# Substitutions in a minibinder against a PadR-family regulator

The target is a transcription regulator PadR N-terminal domain-containing protein from the Terrabacteria group, possibly just one domain of it.

Target sequence: MVRPGHWGVRARVERFSEPALLLLLRERPAHGYELLEALPPLTGEARVDMGNLYRVLRALEEDGLVTSRWEAGEPGPAKRTYELTTAGRRLLDEWAAALRRSRDHIDTFLDRFEGR

Starting minibinder, 88 residues: GLEEFFEEQLRALREGRVTVENIARLARVFRELIRAKAERGESEEEIEDLEDVAEIKLNSFYHRVKKGKYIELDRDEVNFLEDLYEAL

Computed backbone of the complex, before any changes:
């Protein structure tokens, strides 16, 4: 959803954290802190709200899209490892298809703006 | 006690005297404090939120220290740790 600001416009996909997390976990299982560090470059946001990250991960797990387990942290703090499920992979494929359609619509808009 | 130990570990973090061992000990203290809060009948969902946020943040600190970066907590990080402690 695109929303004009008082002196800037930011085009962004609403709720992009969910498909971004699924994509990161398709690449490999990951800990929460690794996901926290990897999201800003992928989403274009400057920083990630940690409470929001946990709540998204928990919702994904409740919906069967990811799984997690605790790992002893010796050395270091205990940590949770997240993994993508088969259902999560299917949802990510649907996201990719939807994003391609959005890209095509954006291209059509910009071509027309440029007079093509 | 536990409270004194936590405050000593937090002070070390604020003063830049940070080791991976200090962070691991702090993580254990947070887990014990969160467990005690749960025993007092706090919301189970709120307890789980505190647990997961603390886990993510403390592991972020742990790996920054392990990579050899010199740690000085910025204001937001100090505020987070103080807020977490006061919620417990």
């Amino acid at each position: 959803m695109v929303r004009p600001g008082h002196w800037g416009v930011r085009a962004r996909v609403e709720r992009f954290s969910e498909p971004a997390l699924l994509l990161l976990l398709r690449e490999r299982p990951a800990h929460g802190y690794e996901l926290l560090e990897a999201l800003p470059p992928l989403t274009g946001e400057a920083r990630v709200d940690m409470g929001n990250l946990y709540r998204v991960l928990r919702a994904l797990e409740e919906d069967g899209l990811v799984t997690s387990r605790w790992e002893a942290g010796e050395p270091g703090p205990a940590k949770r490892t997240y993994e993508l499920t088969t259902a999560g992979r299917r949802l990510l494929d649907e996201w990719a298809a939807a994003l391609r359609r959005s890209r095509d619509h954006i291209d059509t808009f910009l071509d027309r703006f440029e007079g093509r | 006690g536990l409270e004194e130990f936590f405050e000593e570990q937090l002070r070390a973090l604020r003063e830049g005297r940070v080791t991976v061992e200090n962070i691991a000990r702090l993580a254990r203290v947070f887990r014990e404090l969160i467990r005690a809060k749960a025993e007092r009948g706090e919301s189970e969902e709120e307890i789980e939120d505190l647990e997961d946020v603390a886990e993510i943040k403390l592991n972020s600190f742990y790996h920054r220290v392990k990579k050899g970066k010199y740690i000085e907590l910025d204001r937001d990080e100090v505020n987070f740790l103080e807020d977490l402690y006061e919620a417990l």

The target site combines helical residues, including Tyr33, Met50, Tyr54 and Arg58, with strand residues Trp70, Lys79 and Arg80 and a loop spanning Pro75 to Ala78. All structures and binding outcomes here are computed, not measured. Each variant is built on, and compared with, the incumbent, the best design so far.

## Glu51Tyr

Computed binding goes up with Glu51Tyr, which is kept. The starting design has no reliable placement, whereas here binder Tyr51, in helix 3, rests against target Trp70. An aromatic ring plausibly suits the indole better than a carboxylate does.

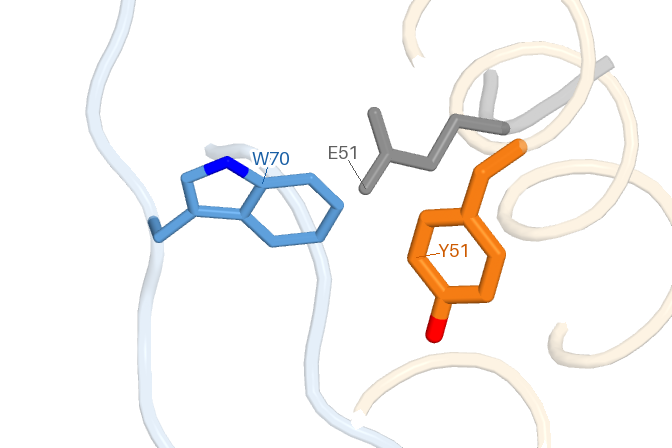
Glu51Tyr beside target Trp70, with the old side chain gray, the new one orange and the target blue. Only one of the repeated predictions is pictured each time, with dashes for its possible hydrogen bonds; the text goes by what most predictions agree on, which may be fewer bonds.

## Glu45Arg/Glu55Leu

This helix 3 pair gives a better predicted binder and is carried forward. Binder position 45 trades a salt bridge with target Arg58 for one with target Glu62, despite the like charge nearby. Binder Leu55 offers target Trp70 a nonpolar neighbour and touches Ala78 instead of Lys79. Either substitution could be responsible.

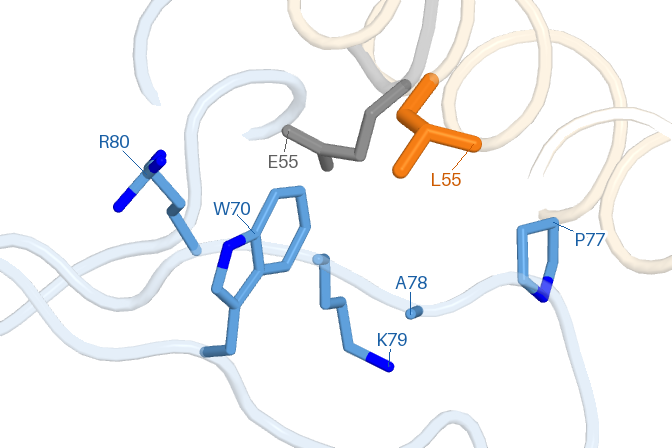
Glu55Leu with target Trp70, Ala78 and Lys79.

## His63Val

The modelled interaction gets weaker with His63Val, so the incumbent stays. Valine at this helix 3 position still touches target Tyr33 but cannot form histidine's hydrogen bond to it, which may contribute to the loss.

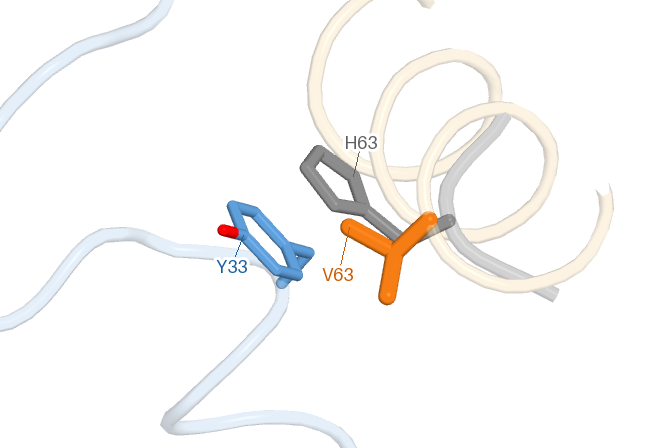
His63Val beside target Tyr33.

## Asn59Gln/Tyr62Phe

Computed binding goes down sharply, and the pair is dropped. In the incumbent's helix 3, Asn59 hydrogen-bonds to the backbone of target Ala78, while binder Tyr62 lies along target Pro75, Gly76 and Pro77. Lengthening an amide side chain and removing a hydroxyl look conservative, yet together they leave no dependable pose.

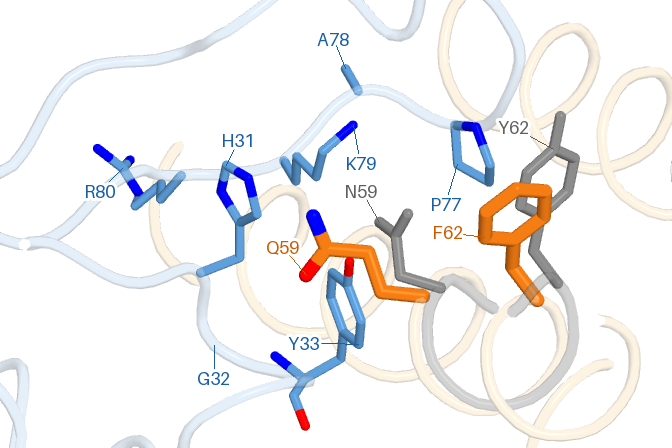
Asn59Gln/Tyr62Phe laid onto the incumbent's pose, near target Tyr33, Pro77 and Ala78.

## Val53Ile/Asn79Lys

This variant is expected to be a stronger binder and becomes the incumbent. One carbon larger than valine, binder Ile53 keeps its contact with target Tyr54 and also reaches Met50. Binder position 79, in helix 4, has no lasting contact either way. Added hydrophobic packing is a likely explanation, though it is not isolated.

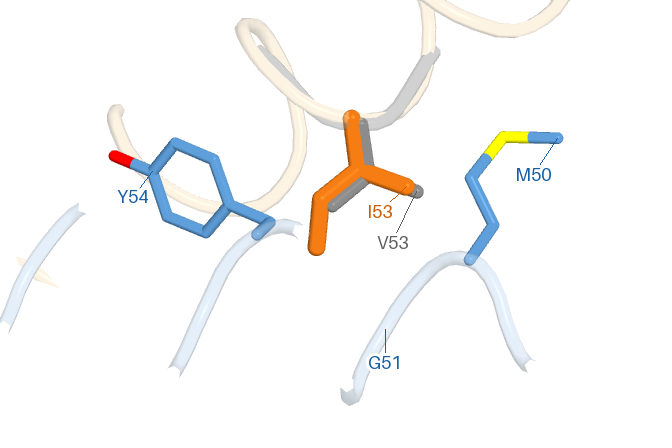
Val53Ile with target Met50, Gly51 and Tyr54.

## Arg45Gln/Asn59Tyr

The result is a far poorer predicted binder, and it is discarded. No reliable complex emerges. Glutamine lacks the charge that pairs with target Glu62, and tyrosine may be too bulky for asparagine's place between target Tyr33 and the loop.

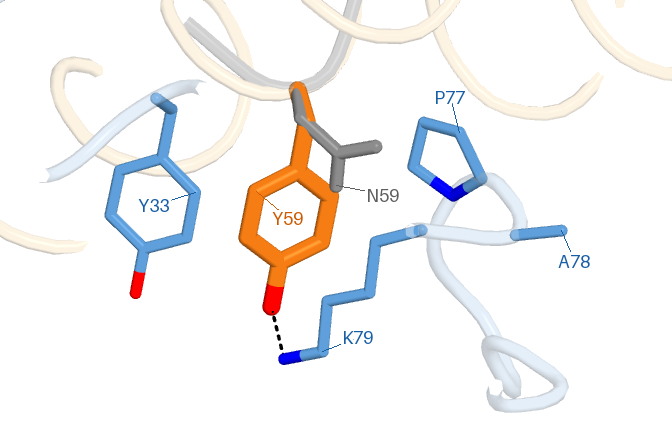
Asn59Tyr with target Tyr33, Pro77, Ala78 and Lys79.

## Ser43Asp/Asp52Thr

The modelled interaction gets much weaker, and the incumbent stands. Binder Ser43, in a loop, has no persistent partner, but binder Asp52 hydrogen-bonds to target Tyr54, touches Trp70 and forms a salt bridge with Arg80. Losing that carboxylate may be why the variant cannot be placed with confidence, although Ser43Asp could contribute.

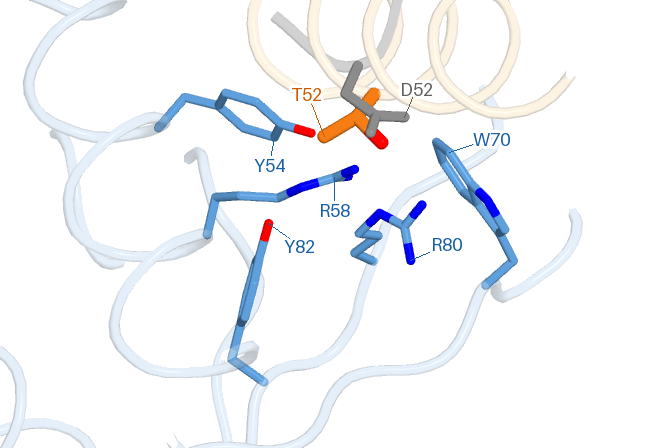
Asp52Thr laid onto the incumbent's pose, near target Tyr54, Trp70 and Arg80.

## Ala24Glu/Leu55Asn/Glu72Lys

Computed binding goes up, and all three substitutions are kept. Binder Glu24, in helix 2, meets target Pro75, where alanine only grazed Gly76. Binder Asn55 retains target Ala78 but gives up Trp70, and binder loop position 72 still makes no steady contact.

Elsewhere, binder Ile23 and Arg31 reach target Pro77 and Glu74 respectively, and binder Asn59 adds a hydrogen bond to the target's Pro77 backbone. The gain may reflect a closer fit around this loop.

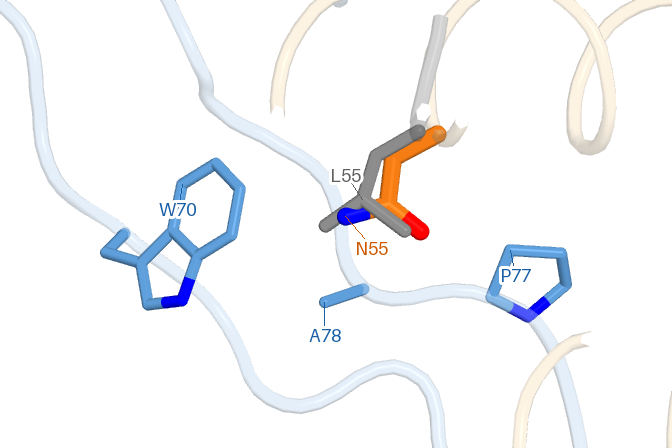
Leu55Asn with target Trp70, Pro77 and Ala78.

## Arg45Glu/Tyr62Ser

This variant is expected to be a weaker binder and is set aside. Binder Glu45 loses the salt bridge to target Glu62 and only brushes Arg58. Binder Ser62 seems too short to cover target Gly76 and Pro77. New loop contacts from binder Ala27 and Asn55 apparently do not compensate.

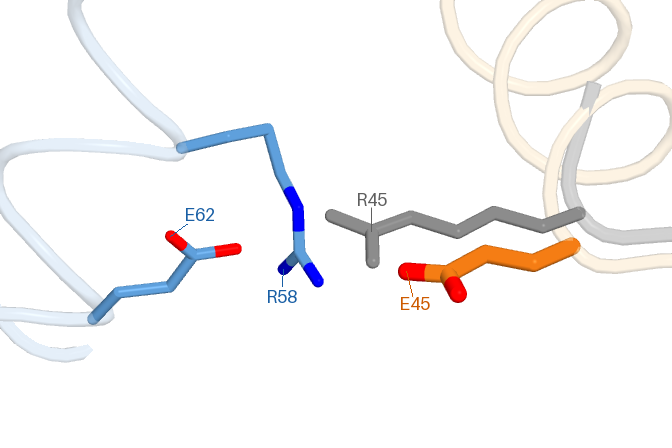
Arg45Glu with target Arg58 and Glu62.

## Ile56Leu/Asn59Phe/Ser60Ile

Computed binding goes down steeply, so none of these is kept. In the incumbent, Ile56 fits against target Gly32, Tyr33 and Met50, while binder Asn59 and Ser60 hydrogen-bond to the target's loop backbone and Glu37 respectively. Nonpolar side chains cannot make those bonds, which may explain why the pose becomes uncertain.

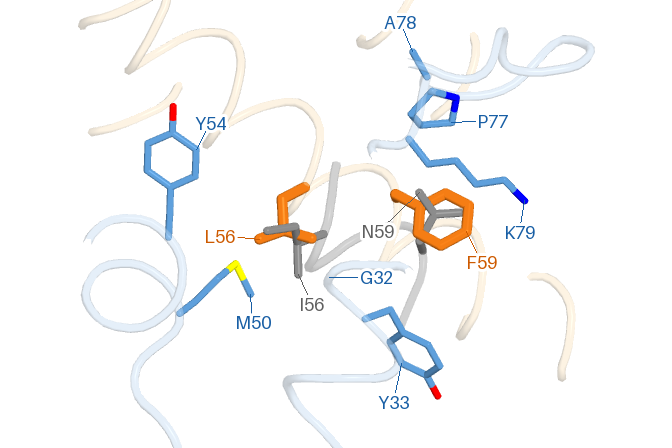
Asn59Phe and Ile56Leu with target Tyr33, Met50, Pro77 and Ala78.

## Ile53Val/Leu58Phe/His63Tyr

These helix 3 substitutions make a poorer predicted binder and are dropped. Each position keeps its target partners: Met50 and Tyr54 for 53, Pro77 for 58, and Tyr33 for 63. Other contacts are both gained and lost, mostly on binder helix 2, leaving no clear explanation.

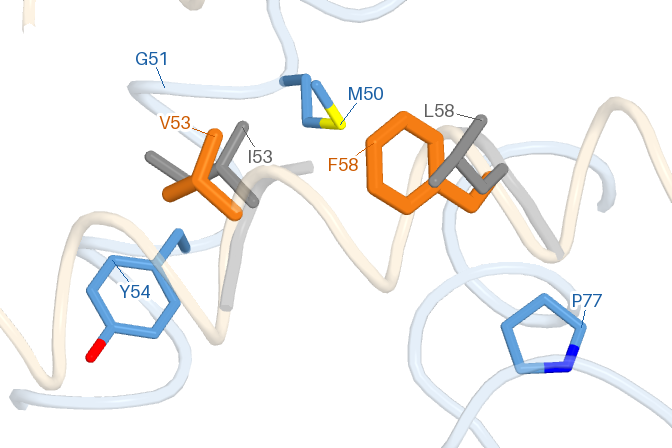
Ile53Val and Leu58Phe with target Met50, Tyr54 and Pro77.

## Arg31His/Lys57Leu

Computed binding is essentially unchanged, and the incumbent remains. Binder His31 loses arginine's salt bridge to target Glu74, while binder Leu57 touches target Met50 as lysine did. Binder Asn55 gains contact with target Trp70, and binder Ser60 loses its bond to target Glu37. These effects may be small or may cancel.

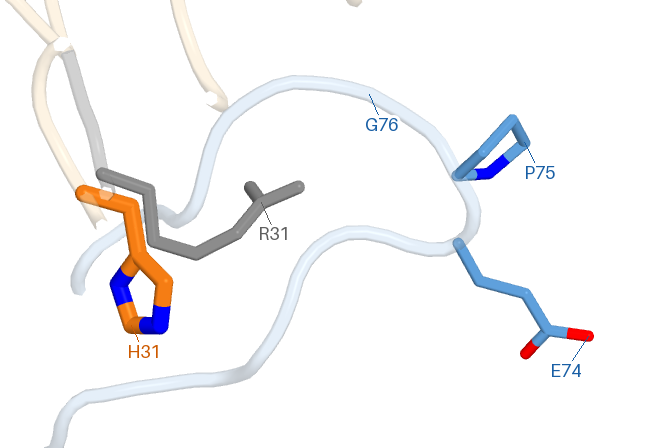
Arg31His with target Glu74, Pro75 and Gly76.

## Ile23Ser/Lys57Ile/Asn59Glu

This variant is expected to be a much weaker binder and is discarded. It has no trustworthy placement. Serine removes hydrophobic bulk that faced target Pro77, and charged glutamate cannot donate hydrogen bonds as binder Asn59 can. Both may loosen the hold on the loop, but neither is separated from Lys57Ile.

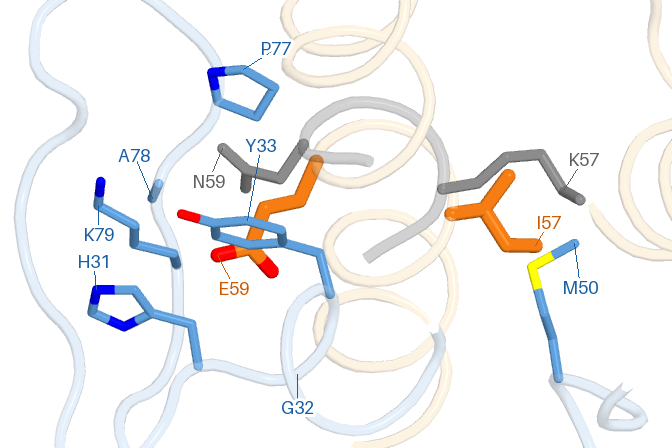
Asn59Glu and Lys57Ile with target Tyr33, Met50, Pro77 and Ala78.

## Lys57Leu/Phe61Ile

The modelled interaction gets stronger, making this helix 3 variant the incumbent. Binder Leu57 is a nonpolar partner for target Met50, binder position 61 has no stable contact before or after, and binder Ser60 again loses target Glu37. The contacts do not explain the gain, and Lys57Leu brought none when paired with Arg31His.

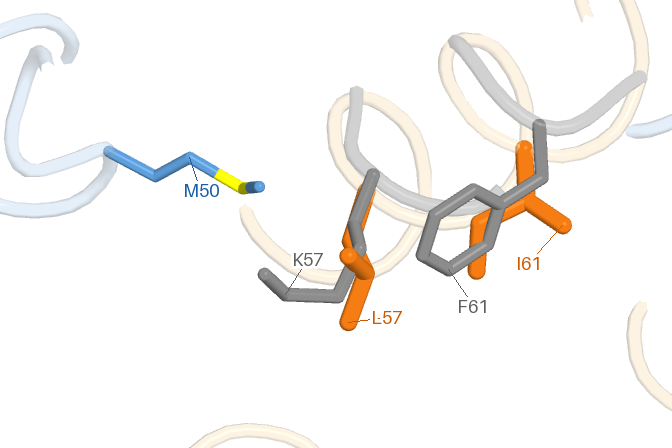
Lys57Leu/Phe61Ile with target Met50.

## Ile23Val/Asn59Ala

Computed binding goes down, and the pair is not kept. Binder Val23 still touches target Pro77. Binder Ala59 contacts target Tyr33 and Lys79 but forfeits both hydrogen bonds to the loop backbone, the likelier cost. The pose survives, perhaps because alanine fits where larger replacements do not.

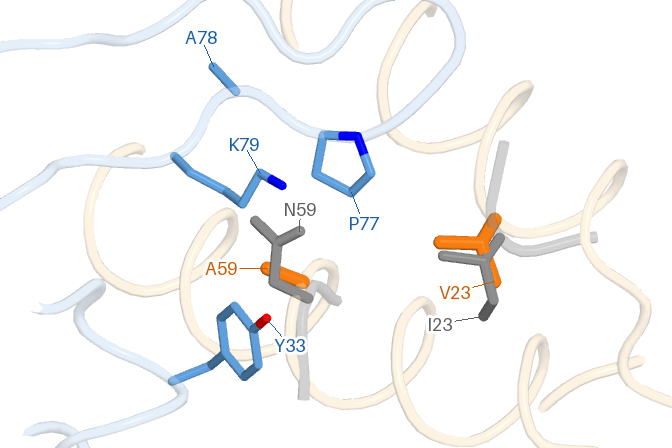
Asn59Ala and Ile23Val with target Tyr33, Pro77, Ala78 and Lys79.

## Asp49Pro/Leu57Tyr/His63Gln

This combination is a poorer predicted binder, so the incumbent holds. Binder Pro49 loses a hydrogen bond to target Tyr54 and may strain helix 3. Binder Tyr57 scarcely meets target Met50, while binder Gln63 stays against target Tyr33. Polar contacts gained elsewhere seem insufficient to offset the losses.

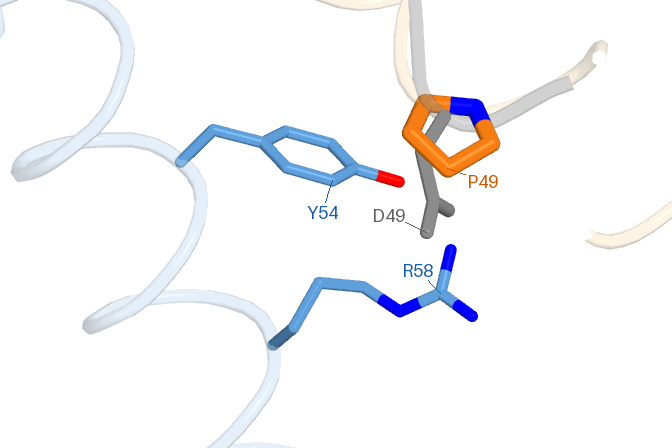
Asp49Pro with target Tyr54 and Arg58.

## The final design and what the target favors

The best design overall is the Lys57Leu/Phe61Ile variant, a far better predicted binder than the start, with a confidently modelled interface. In full, it carries Ala24Glu/Glu45Arg/Glu51Tyr/Val53Ile/Glu55Asn/Lys57Leu/Phe61Ile/Glu72Lys/Asn79Lys.

Final sequence: GLEEFFEEQLRALREGRVTVENIERLARVFRELIRAKAERGESEREIEDLYDIANILLNSIYHRVKKGKYIKLDRDEVKFLEDLYEAL

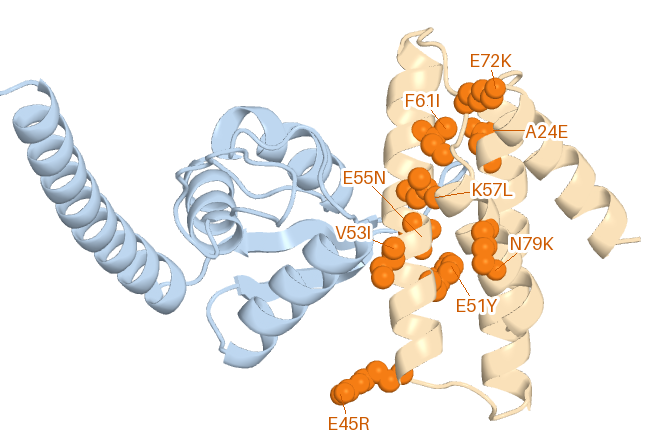
The final complex, with the target pale blue, the binder pale orange and side chains that differ from the start as orange spheres.

The predictions favor an interface carried by binder helix 3, although most positional preferences are inferred from combined substitutions. Its polar anchors are Asn59, a small amide bonded to the backbone of target Pro77 and Ala78, and Asp52, a carboxylate joining target Tyr54 and Arg80. Binder Asp49 supplies another hydrogen bond to target Tyr54.

Around these anchors, the models favor aliphatic side chains at binder positions 53, 56 and 57 over the target's Met50 and Tyr54 patch, tyrosine at 62 along the target loop, and histidine at 63 beside target Tyr33. Tyrosine is preferred to glutamate at binder position 51, although its early contact with target Trp70 is not part of the final interface. Binder Ile23, Glu24 and Ala27 help cover the target's loop prolines, and binder Asp74 and Glu77 pair with target Arg47.

The predictions argue most against replacing binder Asn59: every variant that does so fares worse, and those with larger residues fare far worse. They also discourage removing the charge at binder position 52, shrinking 62, replacing the histidine at 63 or putting proline into helix 3.